Target, a putative snRNP Sm-like protein from Archaea: MSSEIHKILDVCVNKKILIKLRNQTIIRGNLQTFDQHMNLVLTKAEDITEEKPKNLDRIILRGDNILIISLPEK

Starting binder, a nanobody (VHH): QLQLVESGGGLVQAGGSLRLSCTASGFKDVMGWFRQGPGKEREFVASIAESLGVNYYADSVKGRFTISRDNAKNTLYLQMNSLKSEDTAVYYCATGDFVIDLQRGELIMDYWGKGTRVTVSS

Folding the sequences together gives this model.
Amino acid sequence: MSSEIHKILDVCVNKKILIKLRNQTIIRGNLQTFDQHMNLVLTKAEDITEEKPKNLDRIILRGDNILIISLPEK
Amino acid sequence: QLQLVESGGGLVQAGGSLRLSCTASGFKDVMGWFRQGPGKEREFVASIAESLGVNYYADSVKGRFTISRDNAKNTLYLQMNSLKSEDTAVYYCATGDFVIDLQRGELIMDYWGKGTRVTVSS
């Protein structure tokens, strides 16, 4: 875990983050944990790709499906 | 459009110290320093992510360099101590939203300065 990205993700633990997937799905959720392959566990997750959010609750996102991680606006 | 202007570069002996400044018309959430040494690709040095309240450092500069900001002056600083010849580079100030490109493994910066040259002589 010597890469900048792992250190950045550590700081994002317990924060709400925004994730864009390869299929263009946009997920918002609290980062509970991650592993060395960048698989993420999110809580209180929502699919916000369309105008009406879809509640997903607790999910695991595979690192190989993730394009972008960002912070949502409040 | 944001404009970033670096200053404070120069010639310094190994073991010495130098403070770089970056004055901006404004900063976005992430602000930081990158550098490009002779014949090398540009590399990350240090950054502040304001919304997270944390600073990040490349392993090669950790413990020797300190990033800081003066909000009143719209100025970002890089304090460089215990300088080594491998620190010789053009140093760039950059800012952008907090966005990680996981495929590239890097932060995406929207605005870049023109750079200031630092030369560390042995």
């Amino acid at each position: 875990m010597s890469s900048e990205i792992h250190k950045i993700l550590d700081v994002c633990v317990n924060k709400k983050i925004l994730i864009k997937l390869r299929n263009q799905t946009i997920i918002r959720g609290n980062l509970q944990t991650f592993d060395q392959h960048m698989n993420l566990v999110l809580t209180k997750a929502e699919d916000i790709t369309e105008e009406k959010p879809k509640n997903l609750d607790r999910i695991i996102l595979r690192g190989d499906n993730i394009l972008i991680i960002s912070l949502p606006e409040k | 459009q944001l404009q970033l202007v670096e200053s404070g570069g120069g010639l310094v002996q190994a073991g010495g110290s130098l403070r770089l400044s970056c004055t901006a018309s404004g900063f976005k959430d992430v602000m930081g320093w990158f550098r490009q040494g002779p014949g090398k690709e540009r590399e990350f040095v240090a950054s502040i992510a304001e919304s997270l309240g944390v600073n990040y450092y490349a392993d090669s500069v950790k413990g020797r360099f300190t990033i800081s900001r003066d909000n009143a002056k719209n100025t970002l600083y890089l304090q460089m101590n215990s300088l080594k010849s491998e620190d010789t580079a053009v140093y760039y100030c950059a800012t952008g939203d907090f966005v990680i490109d996981l495929q590239r493994g890097e932060l995406i910066m929207d605005y870049w300065g023109k750079g200031t040259r630092v030369t560390v002589s042995s």

The site combines a target helix, bearing Ile5, Lys7, Ile8, Val11 and Cys12, with a strand and adjoining loop running from Leu67 to Lys74. In the binder's CDR3 loop, Ile100 and Leu102 form backbone hydrogen bonds with target Ile69 and Leu67, respectively, while binder Phe98 lies between helix and strand. Binder Phe44, Leu52, Val54, Tyr56 and Leu107 cover the helix, and binder Asp59 forms a salt bridge with target Lys7.

Residues are numbered sequentially along each chain, not by an antibody scheme. All structures and effects are computed predictions, not measurements. Each design adds a binder mutation to the running best, initially the starting nanobody.

If Tyr56Phe is tested, it should come out ahead of the running best. Both rings, at the edge of CDR2, rest against target Ile8 and Val11. Since the partners are unchanged, the gain may come from removing a polar hydroxyl beside a nonpolar surface. Phe56 is carried forward.

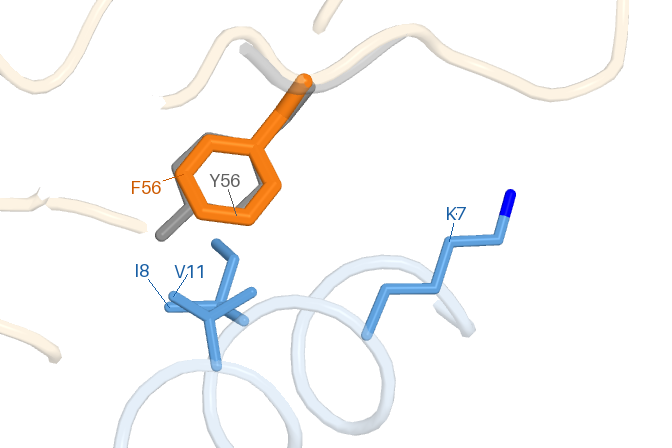
Tyr56Phe near target Lys7, Ile8 and Val11, with the old side chain gray, the new one orange and target residues blue. The close-ups each come from a single predicted structure, whose polar contacts are dashed; the text counts only contacts that most of the models share.

Following Asp101Leu, the complex is predicted to show greatly impaired binding. The CDR3 aspartate only grazes target Leu67, yet with leucine the binder cannot be placed reliably on the target. So slight a contact does not explain the loss, although aspartate may help shape the loop between the two strand-pairing residues. Asp101 stays.

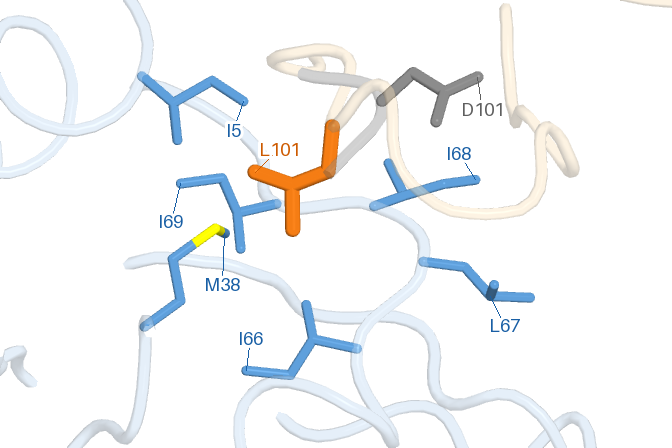
Asp101Leu with target Ile5, Met38 and Ile66 through Ile69.

Gln103Arg leaves the binder's predicted hold on the target about as it was. Glutamine lightly touches target Arg22 and Leu67, whereas arginine brings a positive charge close to that of Arg22. These flexible side chains may be able to limit the repulsion. With nothing gained, the mutation is set aside.

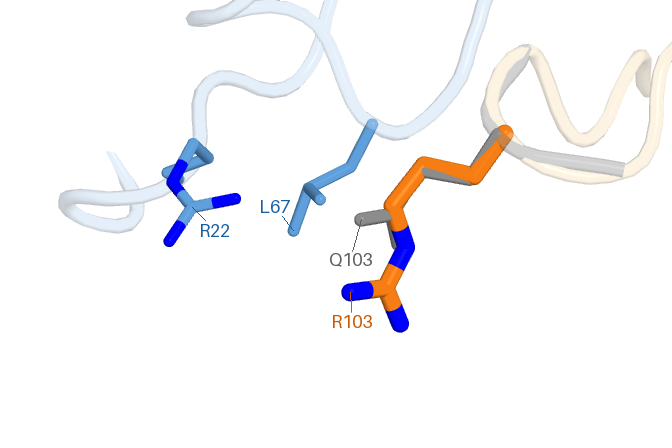
Gln103Arg beside target Arg22 and Leu67.

The modelled complex with the binder bearing Asp29Asn is likely looser than with the running best. Asp29, in CDR1, makes only marginal contact with target Leu71, and the variant's placement is uncertain. Asparagine is similar in size but neutral, which suggests that the negative charge is useful here. Aspartate is retained.

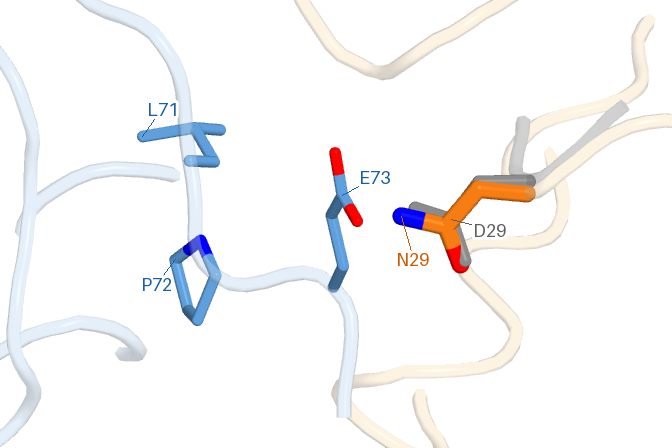
Asp29Asn near target Leu71, Pro72 and Glu73.

Asp101Met appears strongly detrimental to predicted binding. The original light contact with target Leu67 gives way to a complex too uncertain to interpret. Flexible methionine fails as branched leucine did, so the position probably needs something particular to aspartate, such as its charge or short polar side chain. The design is discarded.

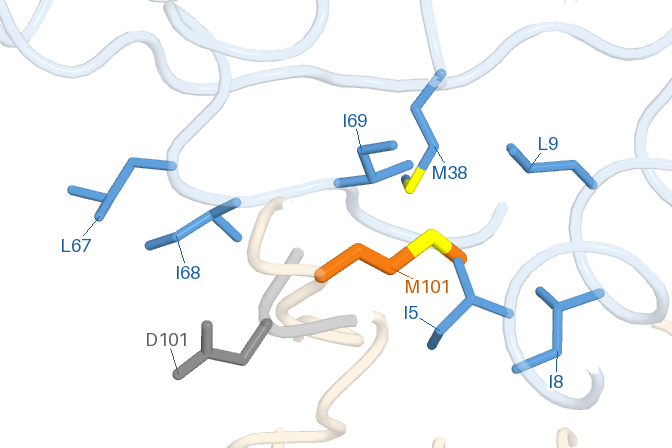
Asp101Met with target Ile5, Ile8, Leu9, Met38 and Leu67 through Ile69.

The Ile108Trp variant's computed affinity is roughly maintained. Neither side chain makes lasting contact with the target, which may be why this CDR3 position accepts a much larger residue. A hydrogen bond appears between the backbone of binder Gly105 and target Ser2, but it brings no clear advantage, and Ile108 remains.

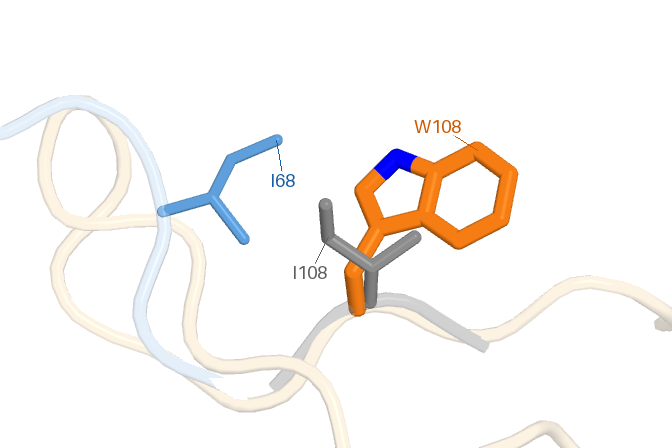
Ile108Trp shown with target Ile68.

If Gln103Met is tested, it should come out about level with the running best. Methionine lies against target Arg22, where glutamine only brushed that residue and Leu67. Arginine's hydrocarbon stem can accommodate a nonpolar neighbor, but closer packing need not yield a better design. Gln103 is kept.

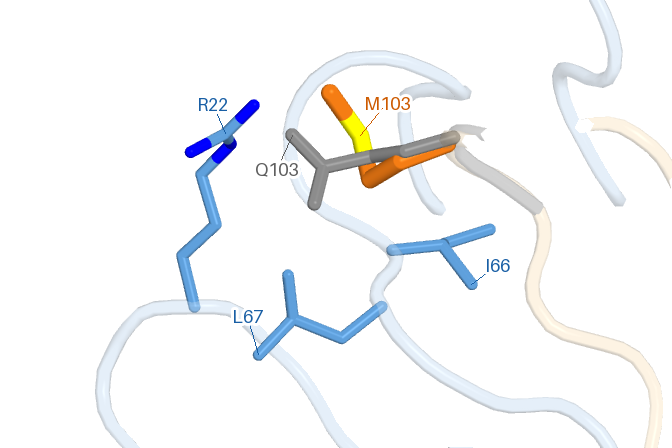
Gln103Met beside target Arg22, Ile66 and Leu67.

Following Phe98Tyr, the complex is expected to show severely impaired binding. Phenylalanine nestles among target Ile8, Cys12, Ser70 and Leu71, while the tyrosine variant has no dependable bound arrangement. This largely nonpolar pocket probably lacks either room or a hydrogen-bond partner for the added hydroxyl. Phe98 stays.

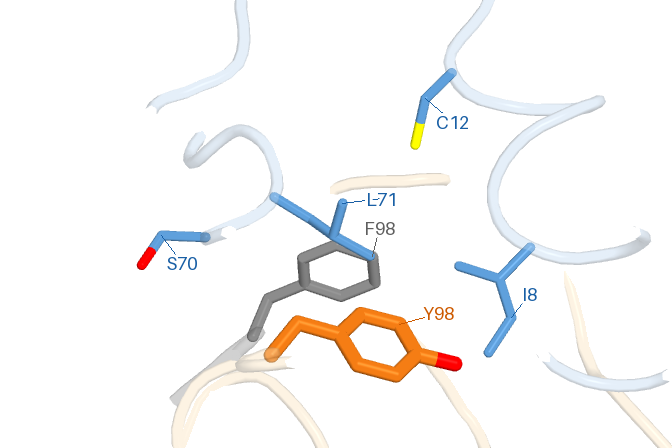
Phe98Tyr among target Ile8, Cys12, Ser70 and Leu71.

Gly105Ile leaves the predicted hold on the target far looser than that of the running best. This CDR3 glycine skims target Met1, Ser2 and Ile5, and with isoleucine the binder's position becomes uncertain. A branched side chain could crowd the start of the target helix or disfavor a turn that glycine makes easily. The mutation is dropped.

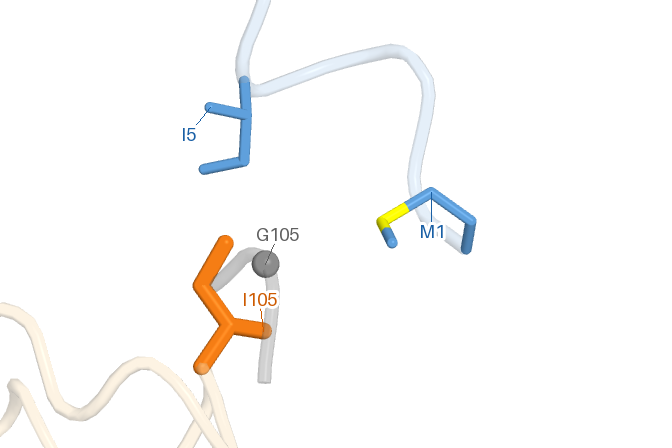
Gly105Ile near target Met1 and Ile5, with the variant superimposed on the earlier design's pose.

The modelled complex with the binder bearing Gly105Pro is likely much looser than with the running best. Where glycine passes close to the target's N-terminus, proline gives no trustworthy contacts to examine. Like isoleucine, it adds bulk and restricts the backbone, so either effect could underlie both results. Gly105 is retained.

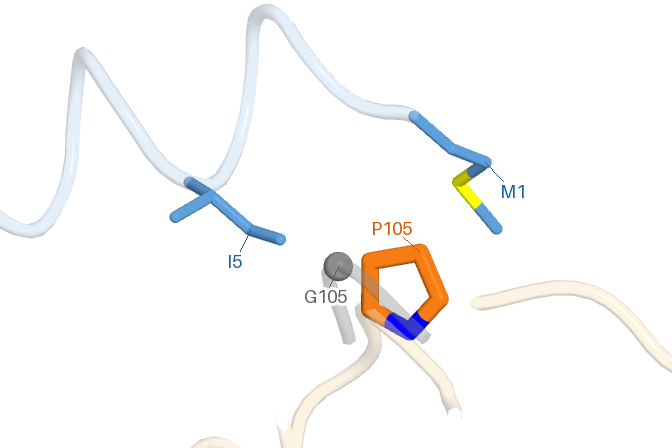
Gly105Pro near target Met1 and Ile5.

Ile100Thr appears highly detrimental to computed binding. Isoleucine presses against target Ile5 and Ile69 while its backbone pairs with Ile69, but the threonine variant cannot be positioned with confidence. Threonine keeps the branching yet is smaller and polar, suggesting that the strand pairing needs hydrophobic packing to support it. Ile100 remains.

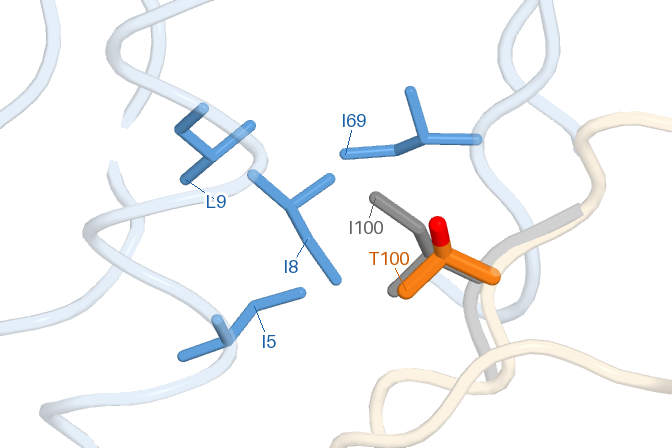
Ile100Thr among target Ile5, Ile8, Leu9 and Ile69.

The Ser51Arg variant's predicted affinity increases. The CDR2 serine scarcely reaches target Leu71, whereas arginine extends along Leu71 and Lys74 and donates a hydrogen bond to the backbone of target Pro72. Binder Phe56 also gains contact with target Lys7. Arginine seems to suit the target's C-terminal tail by combining a long stem for packing with a polar tip. Arg51 joins Phe56 in the running best.

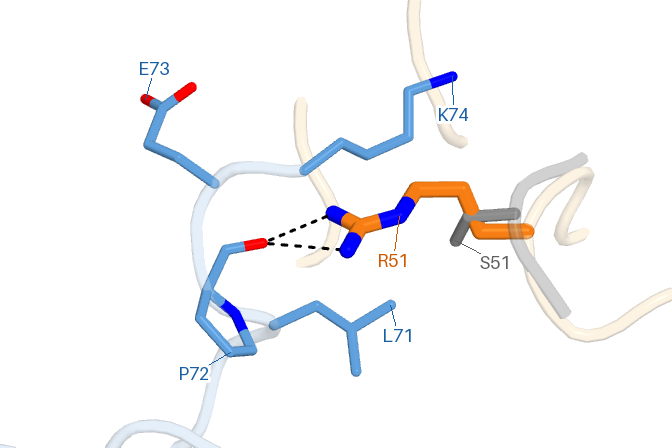
Ser51Arg alongside target Leu71, Pro72, Glu73 and Lys74.

If Arg51Asn is tested, it should come out far behind the running best. Asparagine loses the contact with target Lys74 and the hydrogen bond to Pro72, and only just reaches Leu71. Binder Phe98 also loses contact with target Ser70. Asparagine can donate hydrogen bonds, but it is probably too short to do so here. Arg51 is kept.

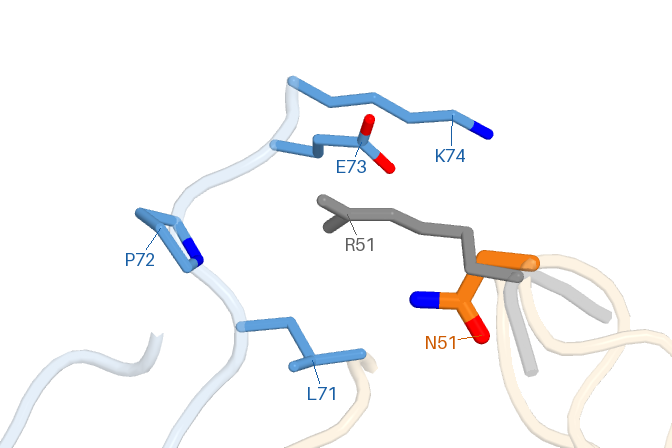
Arg51Asn alongside target Leu71, Pro72, Glu73 and Lys74.

Following the reversion Phe56Tyr, the complex shows impaired predicted binding. The ring still meets target Lys7 and Ile8 but loses Val11, and a new salt bridge between binder Asp29 and target Lys74 is evidently not enough to compensate. Phenylalanine is thus preferred with either serine or arginine at binder position 51, and it stays.

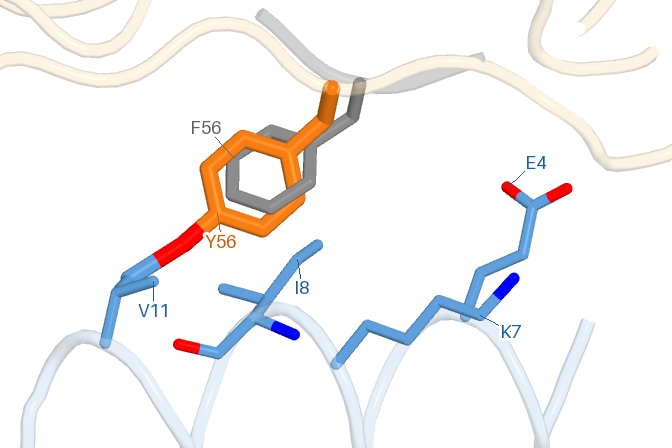
Phe56Tyr near target Glu4, Lys7, Ile8 and Val11.

Arg51Met leaves the computed hold on the target much looser. Methionine preserves packing against target Leu71 but gives up Lys74 and the hydrogen bond to Pro72, while binder Phe56 loses contact with target Lys7. Taken with serine and asparagine, this suggests that neither length nor polarity suffices alone, although arginine's charge may also matter. The running best is unchanged.

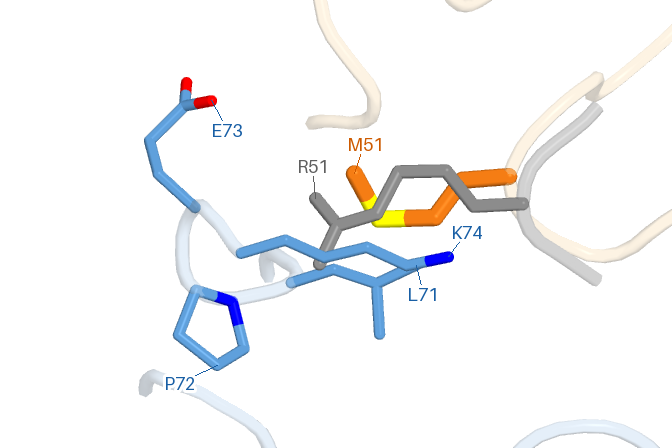
Arg51Met alongside target Leu71, Pro72, Glu73 and Lys74.

The complex with the binder bearing Glu106Leu is predicted to be looser than with the running best. The CDR3 glutamate brushes target Ile5, and leucine makes only glancing contact with target Met1 and Ile5. The mutation may therefore trade a well-solvated charge for a hydrophobic group that finds little shelter. Glu106 is retained.

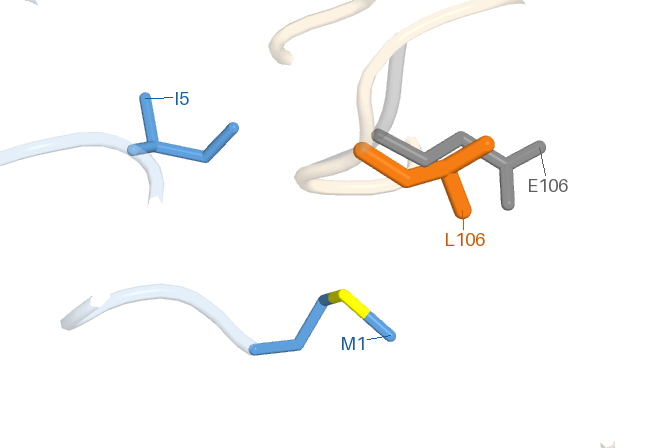
Glu106Leu near target Met1 and Ile5.

Leu102Ile appears largely inconsequential for predicted binding. Both isomers contact target Ile66 and Ile69 and keep the backbone hydrogen bond to Leu67. Isoleucine exchanges packing against target Met38 for packing against Leu67, apparently an even trade on this hydrophobic surface. Leu102 remains.

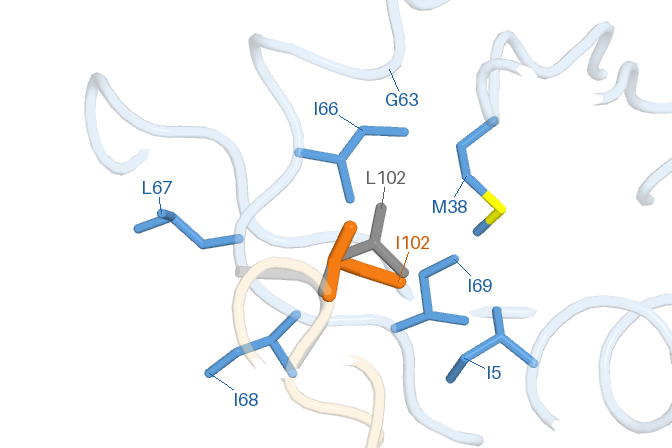
Leu102Ile among target Ile5, Met38, Gly63 and Ile66 through Ile69.

The Ala49Phe variant's computed affinity increases. Alanine, in CDR2, has no consistent contact with the target, whereas phenylalanine reaches target Ile8. Binder Phe56, Phe98 and Leu107 already gather around that residue, so the new ring plausibly fills a gap in an existing hydrophobic cluster. Phe49 is carried forward.

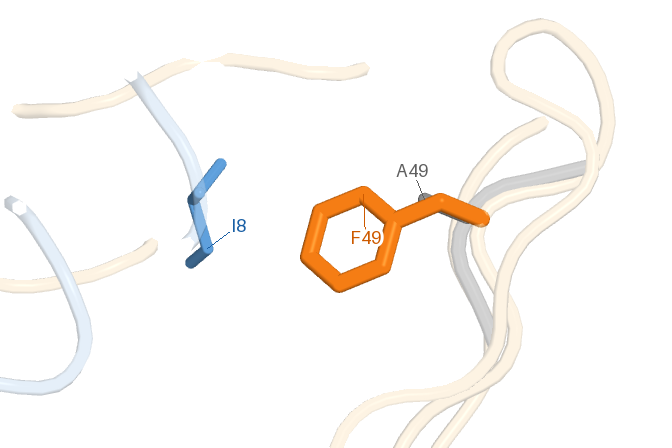
Ala49Phe beside target Ile8.

The best design overall is Ala49Phe/Ser51Arg/Tyr56Phe, which has a confidently modelled interface and is predicted to bind far better than the starting nanobody.

Its sequence is: QLQLVESGGGLVQAGGSLRLSCTASGFKDVMGWFRQGPGKEREFVASIFERLGVNFYADSVKGRFTISRDNAKNTLYLQMNSLKSEDTAVYYCATGDFVIDLQRGELIMDYWGKGTRVTVSS

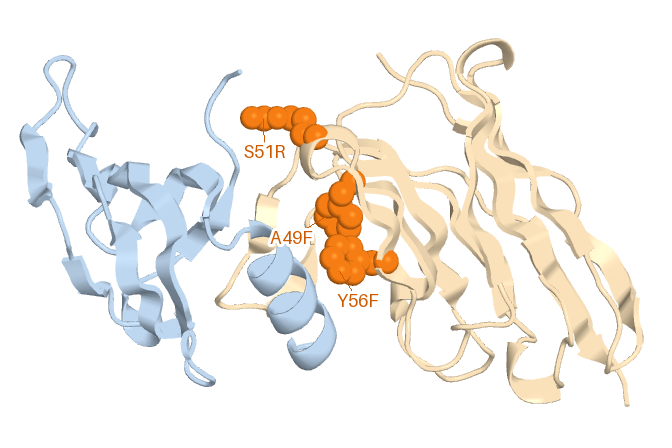
The whole final complex, with the target pale blue, the binder pale orange and the side chains introduced by Ala49Phe/Ser51Arg/Tyr56Phe as orange spheres.

For this target, the predictions favor a binder that covers the helix around target Ile8 and Val11 with nonpolar side chains, particularly phenylalanines at binder positions 49, 56 and 98. Along the target strand, they favor backbone pairing supported by aliphatic residues, with isoleucine at binder position 100 and leucine or isoleucine at 102. At the target's tail, they favor binder Arg51, which is long enough both to pack and to donate a hydrogen bond to the backbone.

The predictions argue against hydroxyl-bearing replacements at binder positions 56, 98 and 100, and against short or purely nonpolar residues at 51. They also favor preserving binder Asp29, Asp101, Gly105 and Glu106, whose sparse contacts understate their apparent importance. Binder positions 103 and 108 tolerate the substitutions tried, but with no predicted gain.